User: The target is the archaeal molybdenum cofactor biosynthesis protein MoaE.

Target sequence: MIALRRTRIDVEAVLDTVRRQDAGAVAVFLGTVRADPGVRALDYEVFGPMARAKLREVADAARARFGVLAMSIVHRLGHVPLGEDAVVIACSAPHRAAAFEACAWTMDEVKRIVPIWKSELPPSPAKARARKRRKDRAGPRRPRASPPRRG

Starting minibinder: GLSKEILDKLVKMYKQMRQIAADYNKKKAENEEKALQEAYKKYNKLLKELDKYMKENNVSSKEAKEEVKRALKKEGLPDKPILLD

Predicted starting complex, target first:
């Protein structure tokens, strides 16, 4: 399965697409949004037609290179909150070495050739609207503001 | 570390990737099939050139990728397509 989604990824459903009777291993990579300083969430932009084509190329190359039986790549687009999955890669192989190697190699290739770009997101829309109201009374609007962190 | 010449070239190539997507978006309203075909040719050519250039200059280590990432961030470019964390 090759998919670009704007909703939360159902990891169990992705795993089910790669299960095979002749597979002794399934490997999974979850690319999750982690807390870096100044990062509250990520926004994923895409060149959609090219990204889908390149994801298929990567999956086909992984099958040829590692002898993987099935491969699925699902990448999330748009706003991805902290702790949620931005990408899921699942593959099955006869044995675990090929499954793990293909999974890792596939993520590196997705990063290398797939035209999906991430940006750090600004504060929530509610806080951005409240800040806009104050700036409209006080002067020219600035698009970016980071509120103080709360424990 | 990577020389300034190598970093400047890589940054330029990553700017070109985004320009291909931007050009497609401008042209798709007139003829989406033609615009996509043109973008595919340019993108595939650019990927081959980038891969060759990175290979020739040994740009493969985590350290080298982090240097490229910092150079992109300095230019206001997003992290992609070459590297996430």
């Amino acid at each position: 399965m090759i998919a670009l989604r704007r909703t939360r990824i159902d990891v169990e459903a992705v795993l089910d697409t790669v299960r095979r009777q002749d597979a002794g291993a399934v490997a999974v990579f979850l690319g999750t949004v982690r807390a870096d300083p100044g990062v509250r969430a990520l926004d994923y932009e895409v060149f959609g037609p090219m990204a889908r084509a390149k994801l298929r190329e990567v999956a086909d190359a992984a099958r040829a290179r590692f002898g993987v039986l099935a491969m699925s790549i699902v990448h999330r687009l748009g706003h991805v909150p902290l702790g949620e999955d931005a990408v899921v890669i699942a593959c099955s192989a006869p044995h675990r070495a090929a499954a793990f190697e293909a999974c890792a190699w596939t993520m590196d290739e997705v990063k290398r050739i797939v035209p999906i770009w991430k940006s750090e997101l600004p504060p929530s829309p509610a806080k951005a609207r409240a800040r806009k109201r104050r700036k409209d009374r006080a002067g020219p609007r600035r698009p970016r503001a980071s509120p103080p962190r709360r424990g | 570390g990577l020389s300034k010449e190598i970093l400047d070239k890589l940054v330029k190539m990553y700017k070109q990737m985004r320009q291909i997507a931007a050009d497609y978006n401008k042209k798709k309203a007139e003829n989406e099939e033609k615009a996509l075909q043109e973008a595919y040719k340019k993108y595939n050519k650019l990927l081959k050139e980038l891969d060759k250039y990175m290979k020739e200059n040994n740009v493969s280590s985590k350290e080298a990728k982090e240097e490229v990432k910092r150079a992109l961030k300095k230019e206001g470019l997003p992290d992609k397509p070459i590297l996430l964390d």

Expert: Every structure and binding effect here is computed, not measured.

User: Do the binder mutations N to Q at position 44 and L to W at position 84 together improve binding?

Expert: No, a large regression is predicted. In the starting design, N44 on helix 2 hydrogen-bonds to target K54, and loop residue L84 rests against target K111. With both enlarged, no reliable pose emerges, and neither mutation can be blamed individually.

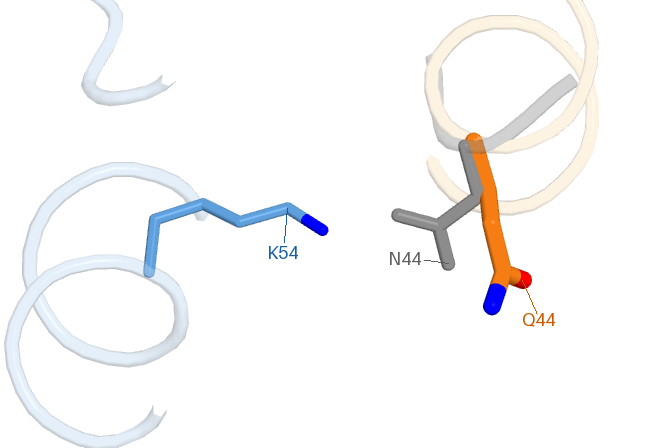
N to Q at position 44, overlaid on the earlier pose near target K54, with the old side chain gray, the new one orange and target residues blue. Dashes in these pictures mark polar contacts in a single prediction; the text follows the consensus of the predictions, so the two can differ.

User: Is D to S at position 79 expected to keep, gain or lose binding?

Expert: It is likely to gain a great deal. The binder's loop residue D79 leans on target K118, whereas S79 forms a backbone-to-backbone hydrogen bond with it, and binder I82 now touches target K111. A small, neutral residue may let the loop settle against the target's strand. This becomes the running best.

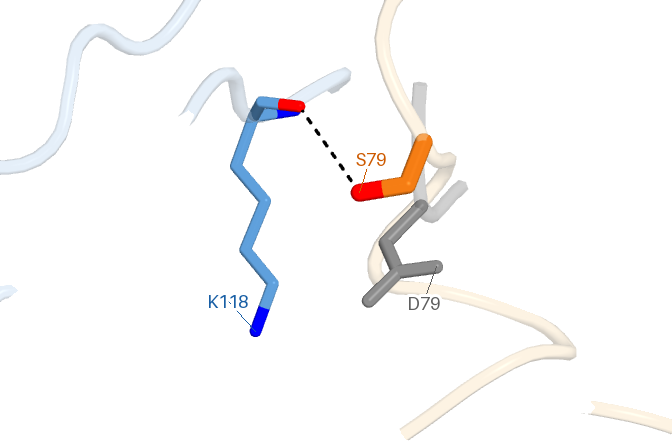
D to S at position 79, with target K118.

User: What happens to affinity with A to T at position 21?

Expert: Predicted affinity falls sharply. Binder A21, on helix 1, sits against target F47, and with threonine the complex cannot be modelled confidently. The spot probably has little room for a branched, polar side chain.

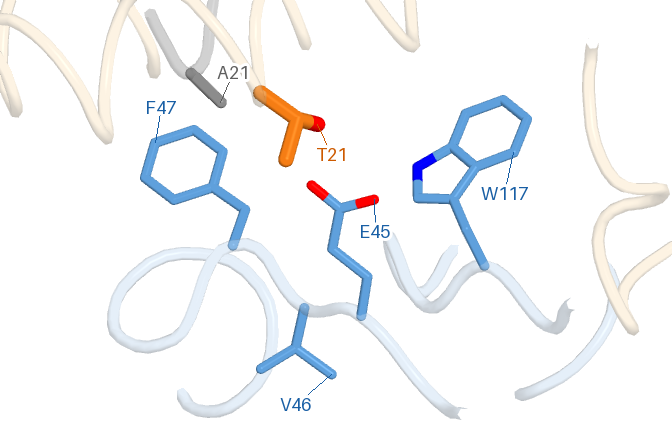
A to T at position 21, with target E45, F47 and W117.

User: Would I to D at position 82 disrupt binding?

Expert: Yes, severely, by prediction. In the binder's loop, I82 lies against target V110 and K111 and pairs its backbone with R112. Aspartate yields no dependable pose, plausibly because it replaces a nonpolar contact with a charge.

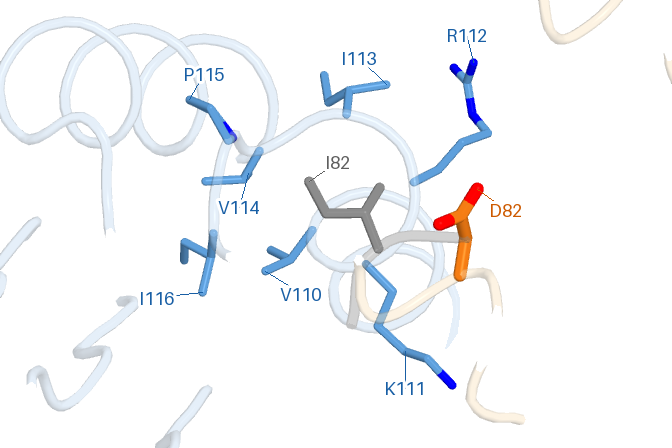
I to D at position 82, with target V110 through I116.

User: Are Y to M at position 40 and P to F at position 81 an improvement together?

Expert: No, the model shows a large regression. On binder helix 2, Y40 touches target M50 and hydrogen-bonds to E57; methionine reaches M50 and A53 but cannot make that bond. In the loop, P81 contacts target W117 and K118, while phenylalanine retains only W117. Either loss could matter.

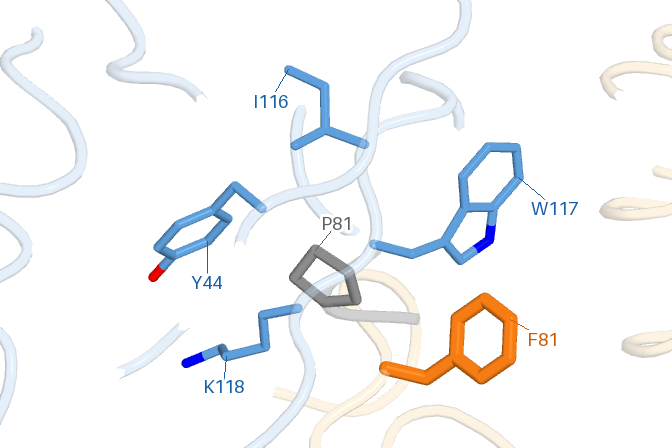
P to F at position 81, with target Y44, I116, W117 and K118.

User: Should K to S at position 80 keep, gain or lose binding?

Expert: A gain is likely. Binder K80 lies on target W117, while S80 pairs its backbone with K118. The loop's other contacts change too: S79 hydrogen-bonds to target E45, I82 reaches Y44 and L83 touches K111, though P78 leaves W117 and D85 leaves K111. Shedding a long, positive side chain may help the loop fit this lysine-bearing surface. The mutation joins the running best.

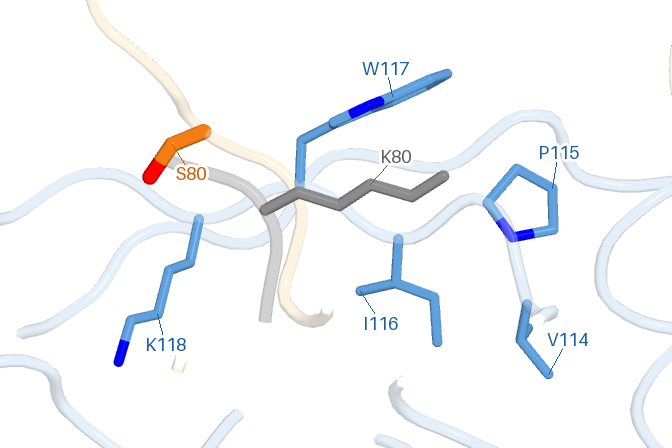
K to S at position 80, with target I116, W117 and K118.

User: How does affinity respond to Y to L at position 40?

Expert: It is predicted to fall steeply, with no trustworthy pose. Leucine, like methionine earlier, lacks the ring and hydroxyl with which binder Y40 covers target M50 and bonds to E57. Hydrophobicity alone seems insufficient here.

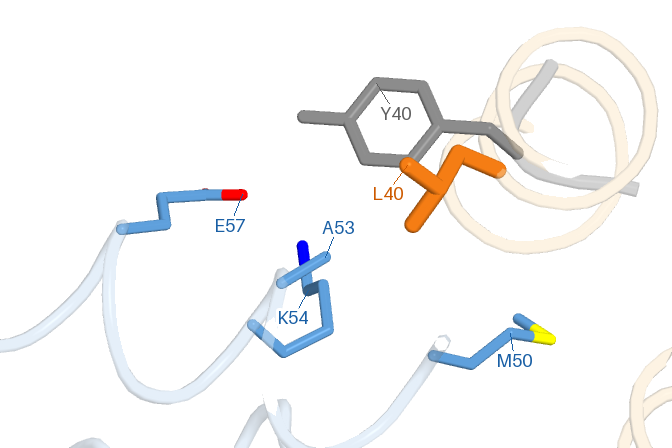
Y to L at position 40, with target M50, A53, K54 and E57.

User: Would R to A at position 18 disrupt binding?

Expert: Yes, modelled binding weakens. R18, on binder helix 1, forms a salt bridge with target E45 and lies against W117. Alanine loses the bridge and only grazes W117. Binder L36 picks up target F47, but S79 loses E45 and I82 loses Y44. Arginine appears to offer both the charge and the reach this site suits.

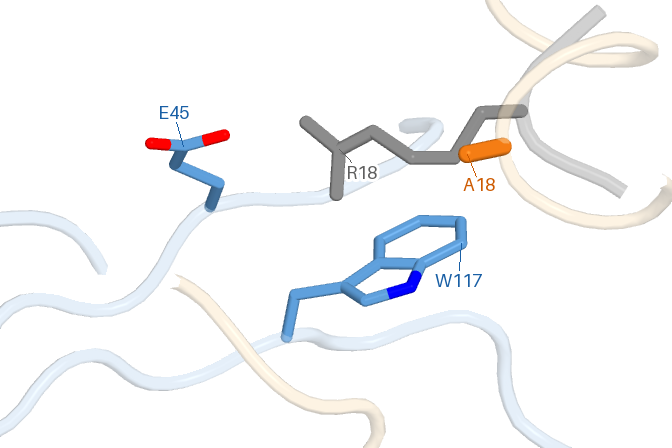
R to A at position 18, with target E45 and W117.

User: Is D to P at position 85 an improvement?

Expert: No, it is a large predicted regression. The binder's last residue, D85, forms a salt bridge with target K118 and a backbone hydrogen bond to K111. Proline holds no lasting contact, the pose shifts, and binder S79, I82 and L83 each give up a contact. The acidic end may tether the loop.

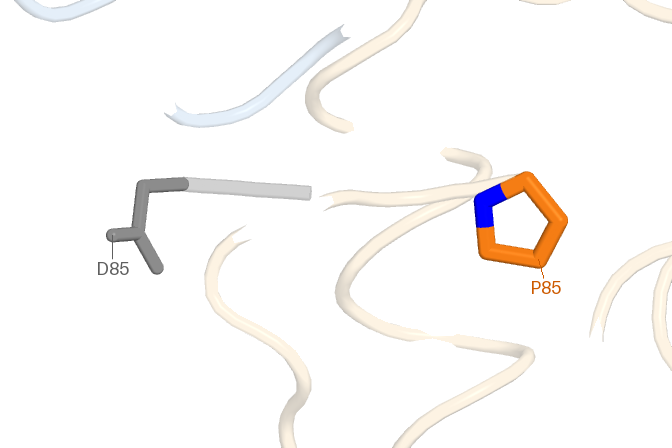
D to P at position 85, with the old binder laid onto the new pose and no target residue near enough to draw.

User: Is I to P at position 82 likely to keep, gain or lose binding?

Expert: It is likely to lose binding. Binder I82 now nestles among target Y44, V110, K111 and I116, pairing its backbone with I116. Proline, which has no backbone NH to donate, touches I113 and W117 instead, and binder L83 lets go of K111. Added contacts from binder Y14 and Y40 apparently do not compensate.

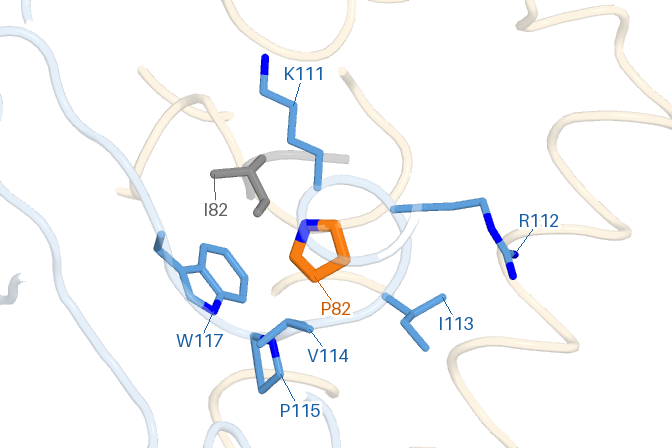
I to P at position 82, with target I113 and W117 among the residues drawn.

User: What does I to E at position 82 do to affinity?

Expert: Computed affinity drops heavily. Glutamate forms salt bridges with target K111 and K118, but abandons Y44, V110 and I116, and its backbone pairs with K111 instead. Binder S79 also loses target E45. Matching the nearby charges seems a poor trade for filling the hydrophobic patch.

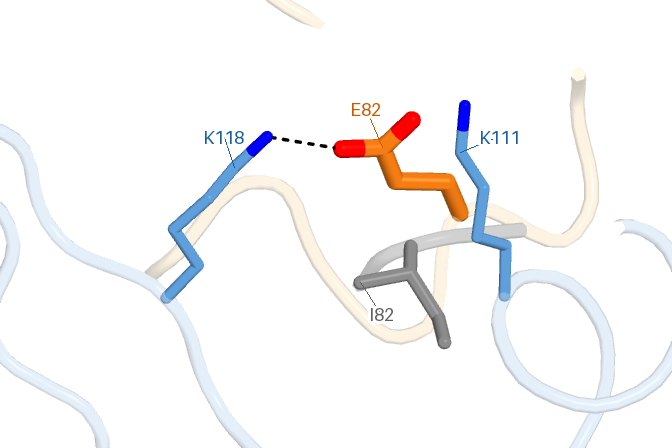
I to E at position 82, with target K111 and K118.

User: Would I to F at position 82 disrupt binding?

Expert: Yes, predicted binding is weaker. Phenylalanine is nonpolar, yet it lies on target K111 and R112, away from Y44, V110 and I116, and binder S79 again loses E45. Taken together, the substitutions here suggest that isoleucine's shape matters along with its hydrophobicity.

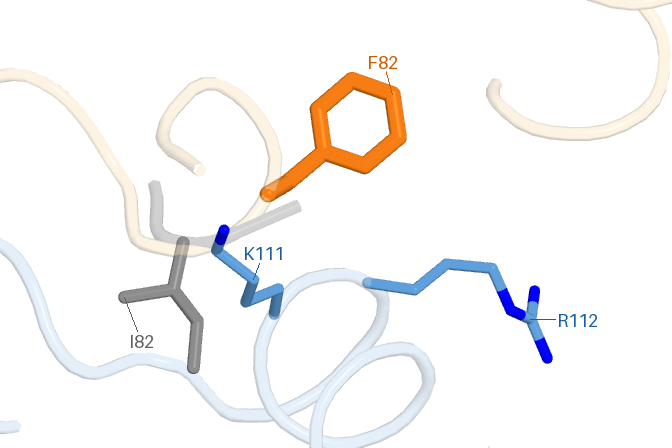
I to F at position 82, with target K111 and R112.

User: Do Y to H at position 24 and L to W at position 47 improve binding?

Expert: No, the pair is predicted to be far worse, with no credible pose. Y24 on binder helix 1 covers target F47 and P49, and L47 on helix 2 meets target I113. Histidine offers less nonpolar surface and tryptophan may crowd its site, but this step cannot separate the effects.

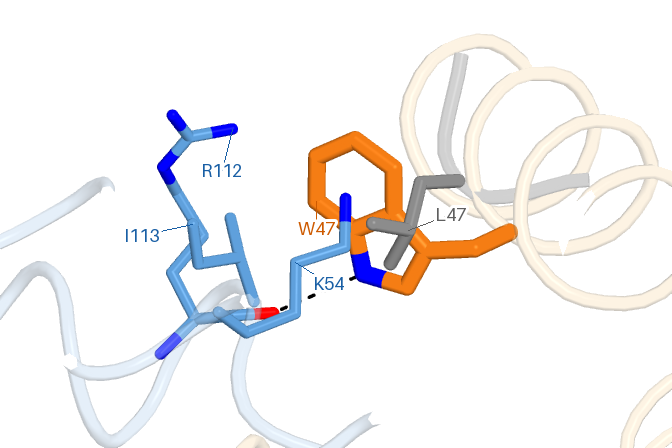
L to W at position 47, with target K54, R112 and I113.

User: With R to F at position 18 and S to E at position 80, is binding kept, gained or lost?

Expert: Much of it is likely lost, and the model finds no convincing pose. Phenylalanine cannot reproduce binder R18's salt bridge to target E45, while glutamate adds bulk and charge where binder S80 pairs with target K118. Their separate shares are unclear.

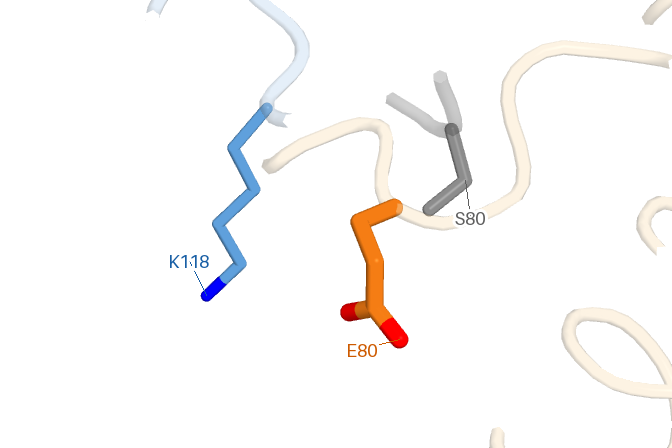
S to E at position 80, with target K118.

User: What happens to affinity with N to D at position 25 and L to M at position 83?

Expert: Predicted affinity rises. Position 25, on binder helix 1, has no stable target contact before or after. In the loop, M83 keeps leucine's backbone bond with target K111 and its contact with R112, but no longer rests against K111. These contacts do not explain the gain, and neither mutation is isolated. Both enter the running best.

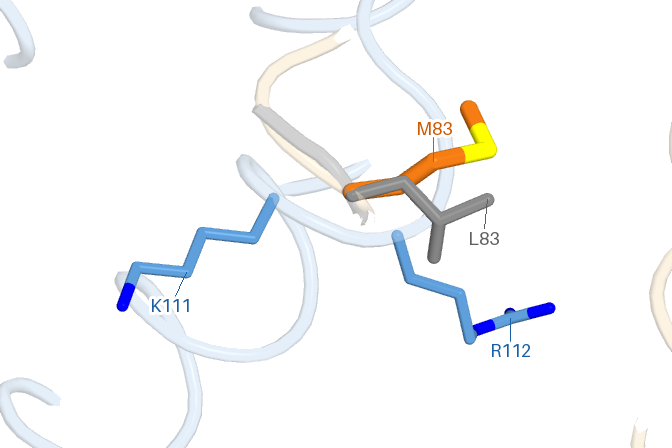
L to M at position 83, with target K111 and R112.

User: Would R to F at position 18 alone disrupt binding?

Expert: Yes, strongly, in the model. Binder F18 turns to target F47, giving up E45 and W117. The helical contacts rearrange, with binder M17 leaving W117 and Y24 moving from F47 to M50. As with alanine, losing the salt bridge is a plausible cause.

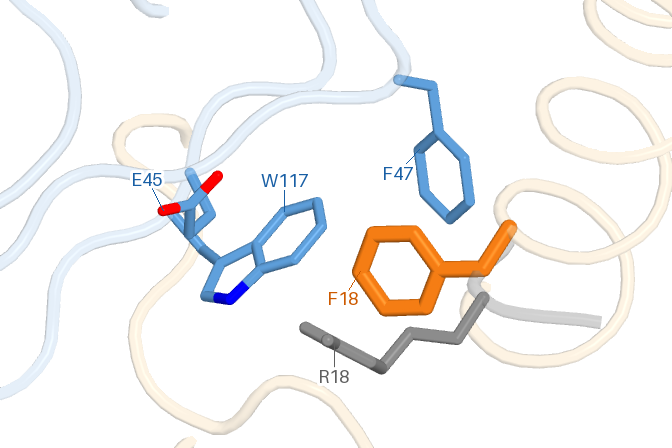
R to F at position 18, with target E45, F47 and W117.

User: Does A to M at position 39 improve binding?

Expert: No, a large regression is expected. A39 on binder helix 2 sits against target F47, whereas methionine merely brushes M50. Binder Y24 loses F47, which contacts R18 and A22 instead. The longer side chain probably spoils the close fit around that ring.

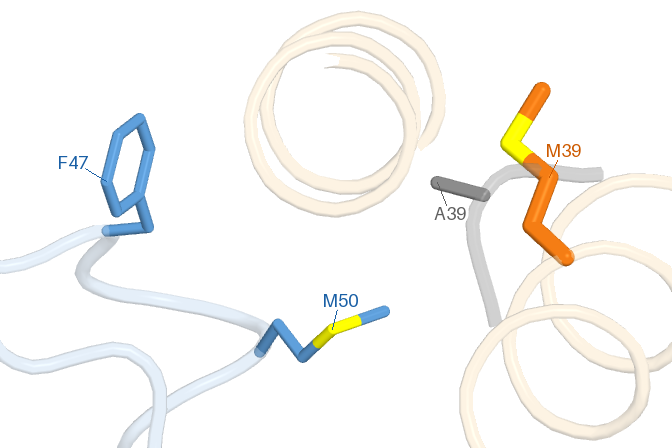
A to M at position 39, with target F47 and M50.

User: Should M to Q at position 83 keep, gain or lose binding?

Expert: It is likely to keep it about level. Binder Q83 preserves the backbone bond with target K111 and the contact with R112, adding hydrogen bonds to the backbone of R112 and V114. These may only repay the cost of taking a polar group out of water. The running best retains methionine.

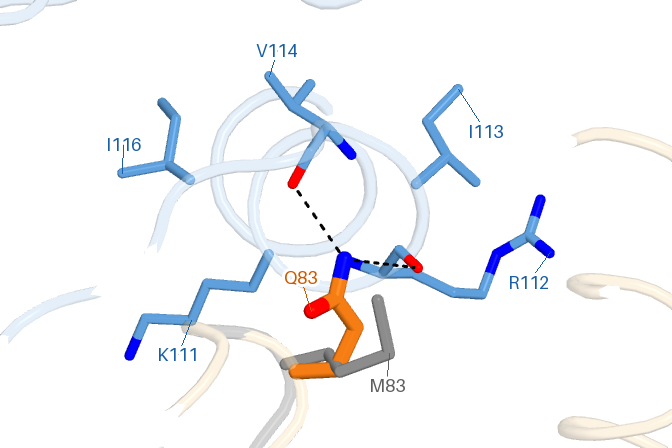
M to Q at position 83, with target K111, R112 and V114.

User: How does affinity change with Y to H at position 24 alone?

Expert: It falls sharply in the prediction. Binder H24 keeps target P49, touches M50 and hydrogen-bonds to its backbone, but loses F47. Binder A39 also leaves F47, and L36 leaves P49. Tyrosine's larger ring seems to hold this cluster together.

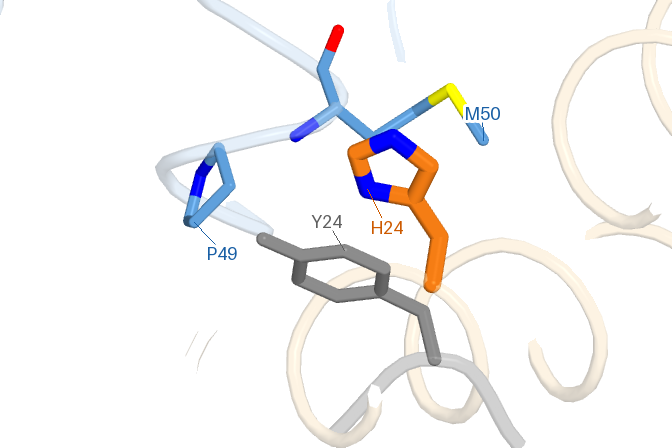
Y to H at position 24, with target P49 and M50.

User: Which design is best overall, and what does this target want?

Expert: The best carries N to D at position 25, D to S at position 79, K to S at position 80 and L to M at position 83. It is predicted to bind far better than the start, with a confidently modelled interface.

Its sequence is: GLSKEILDKLVKMYKQMRQIAADYDKKKAENEEKALQEAYKKYNKLLKELDKYMKENNVSSKEAKEEVKRALKKEGLPSSPIMLD

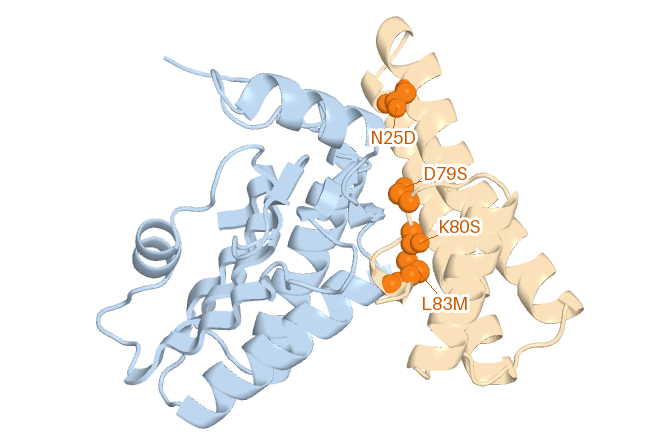
The final complex, with the target pale blue, the binder pale orange and the mutated side chains as orange spheres.

On the binder's helices, the predictions favor arginine at 18 for target E45 and W117, alanines at 21 and 39 with tyrosine at 24 around target F47, and tyrosine at 40 for target M50 and E57. Binder Y43, N44 and L47 also meet the target, around K54 and I113, but no step tests them individually.

In the binder's loop, they favor serines at 79 and 80 along the target's strands, isoleucine at 82 against target V110 and I116, and aspartate at 85 beside target K118. Position 83 accepts methionine or glutamine, both keeping the backbone bond with target K111.

They argue against enlarging those alanines, replacing the tyrosines at 24 and 40, removing the charges at 18 and 85, or placing an acid, proline or phenylalanine at 82.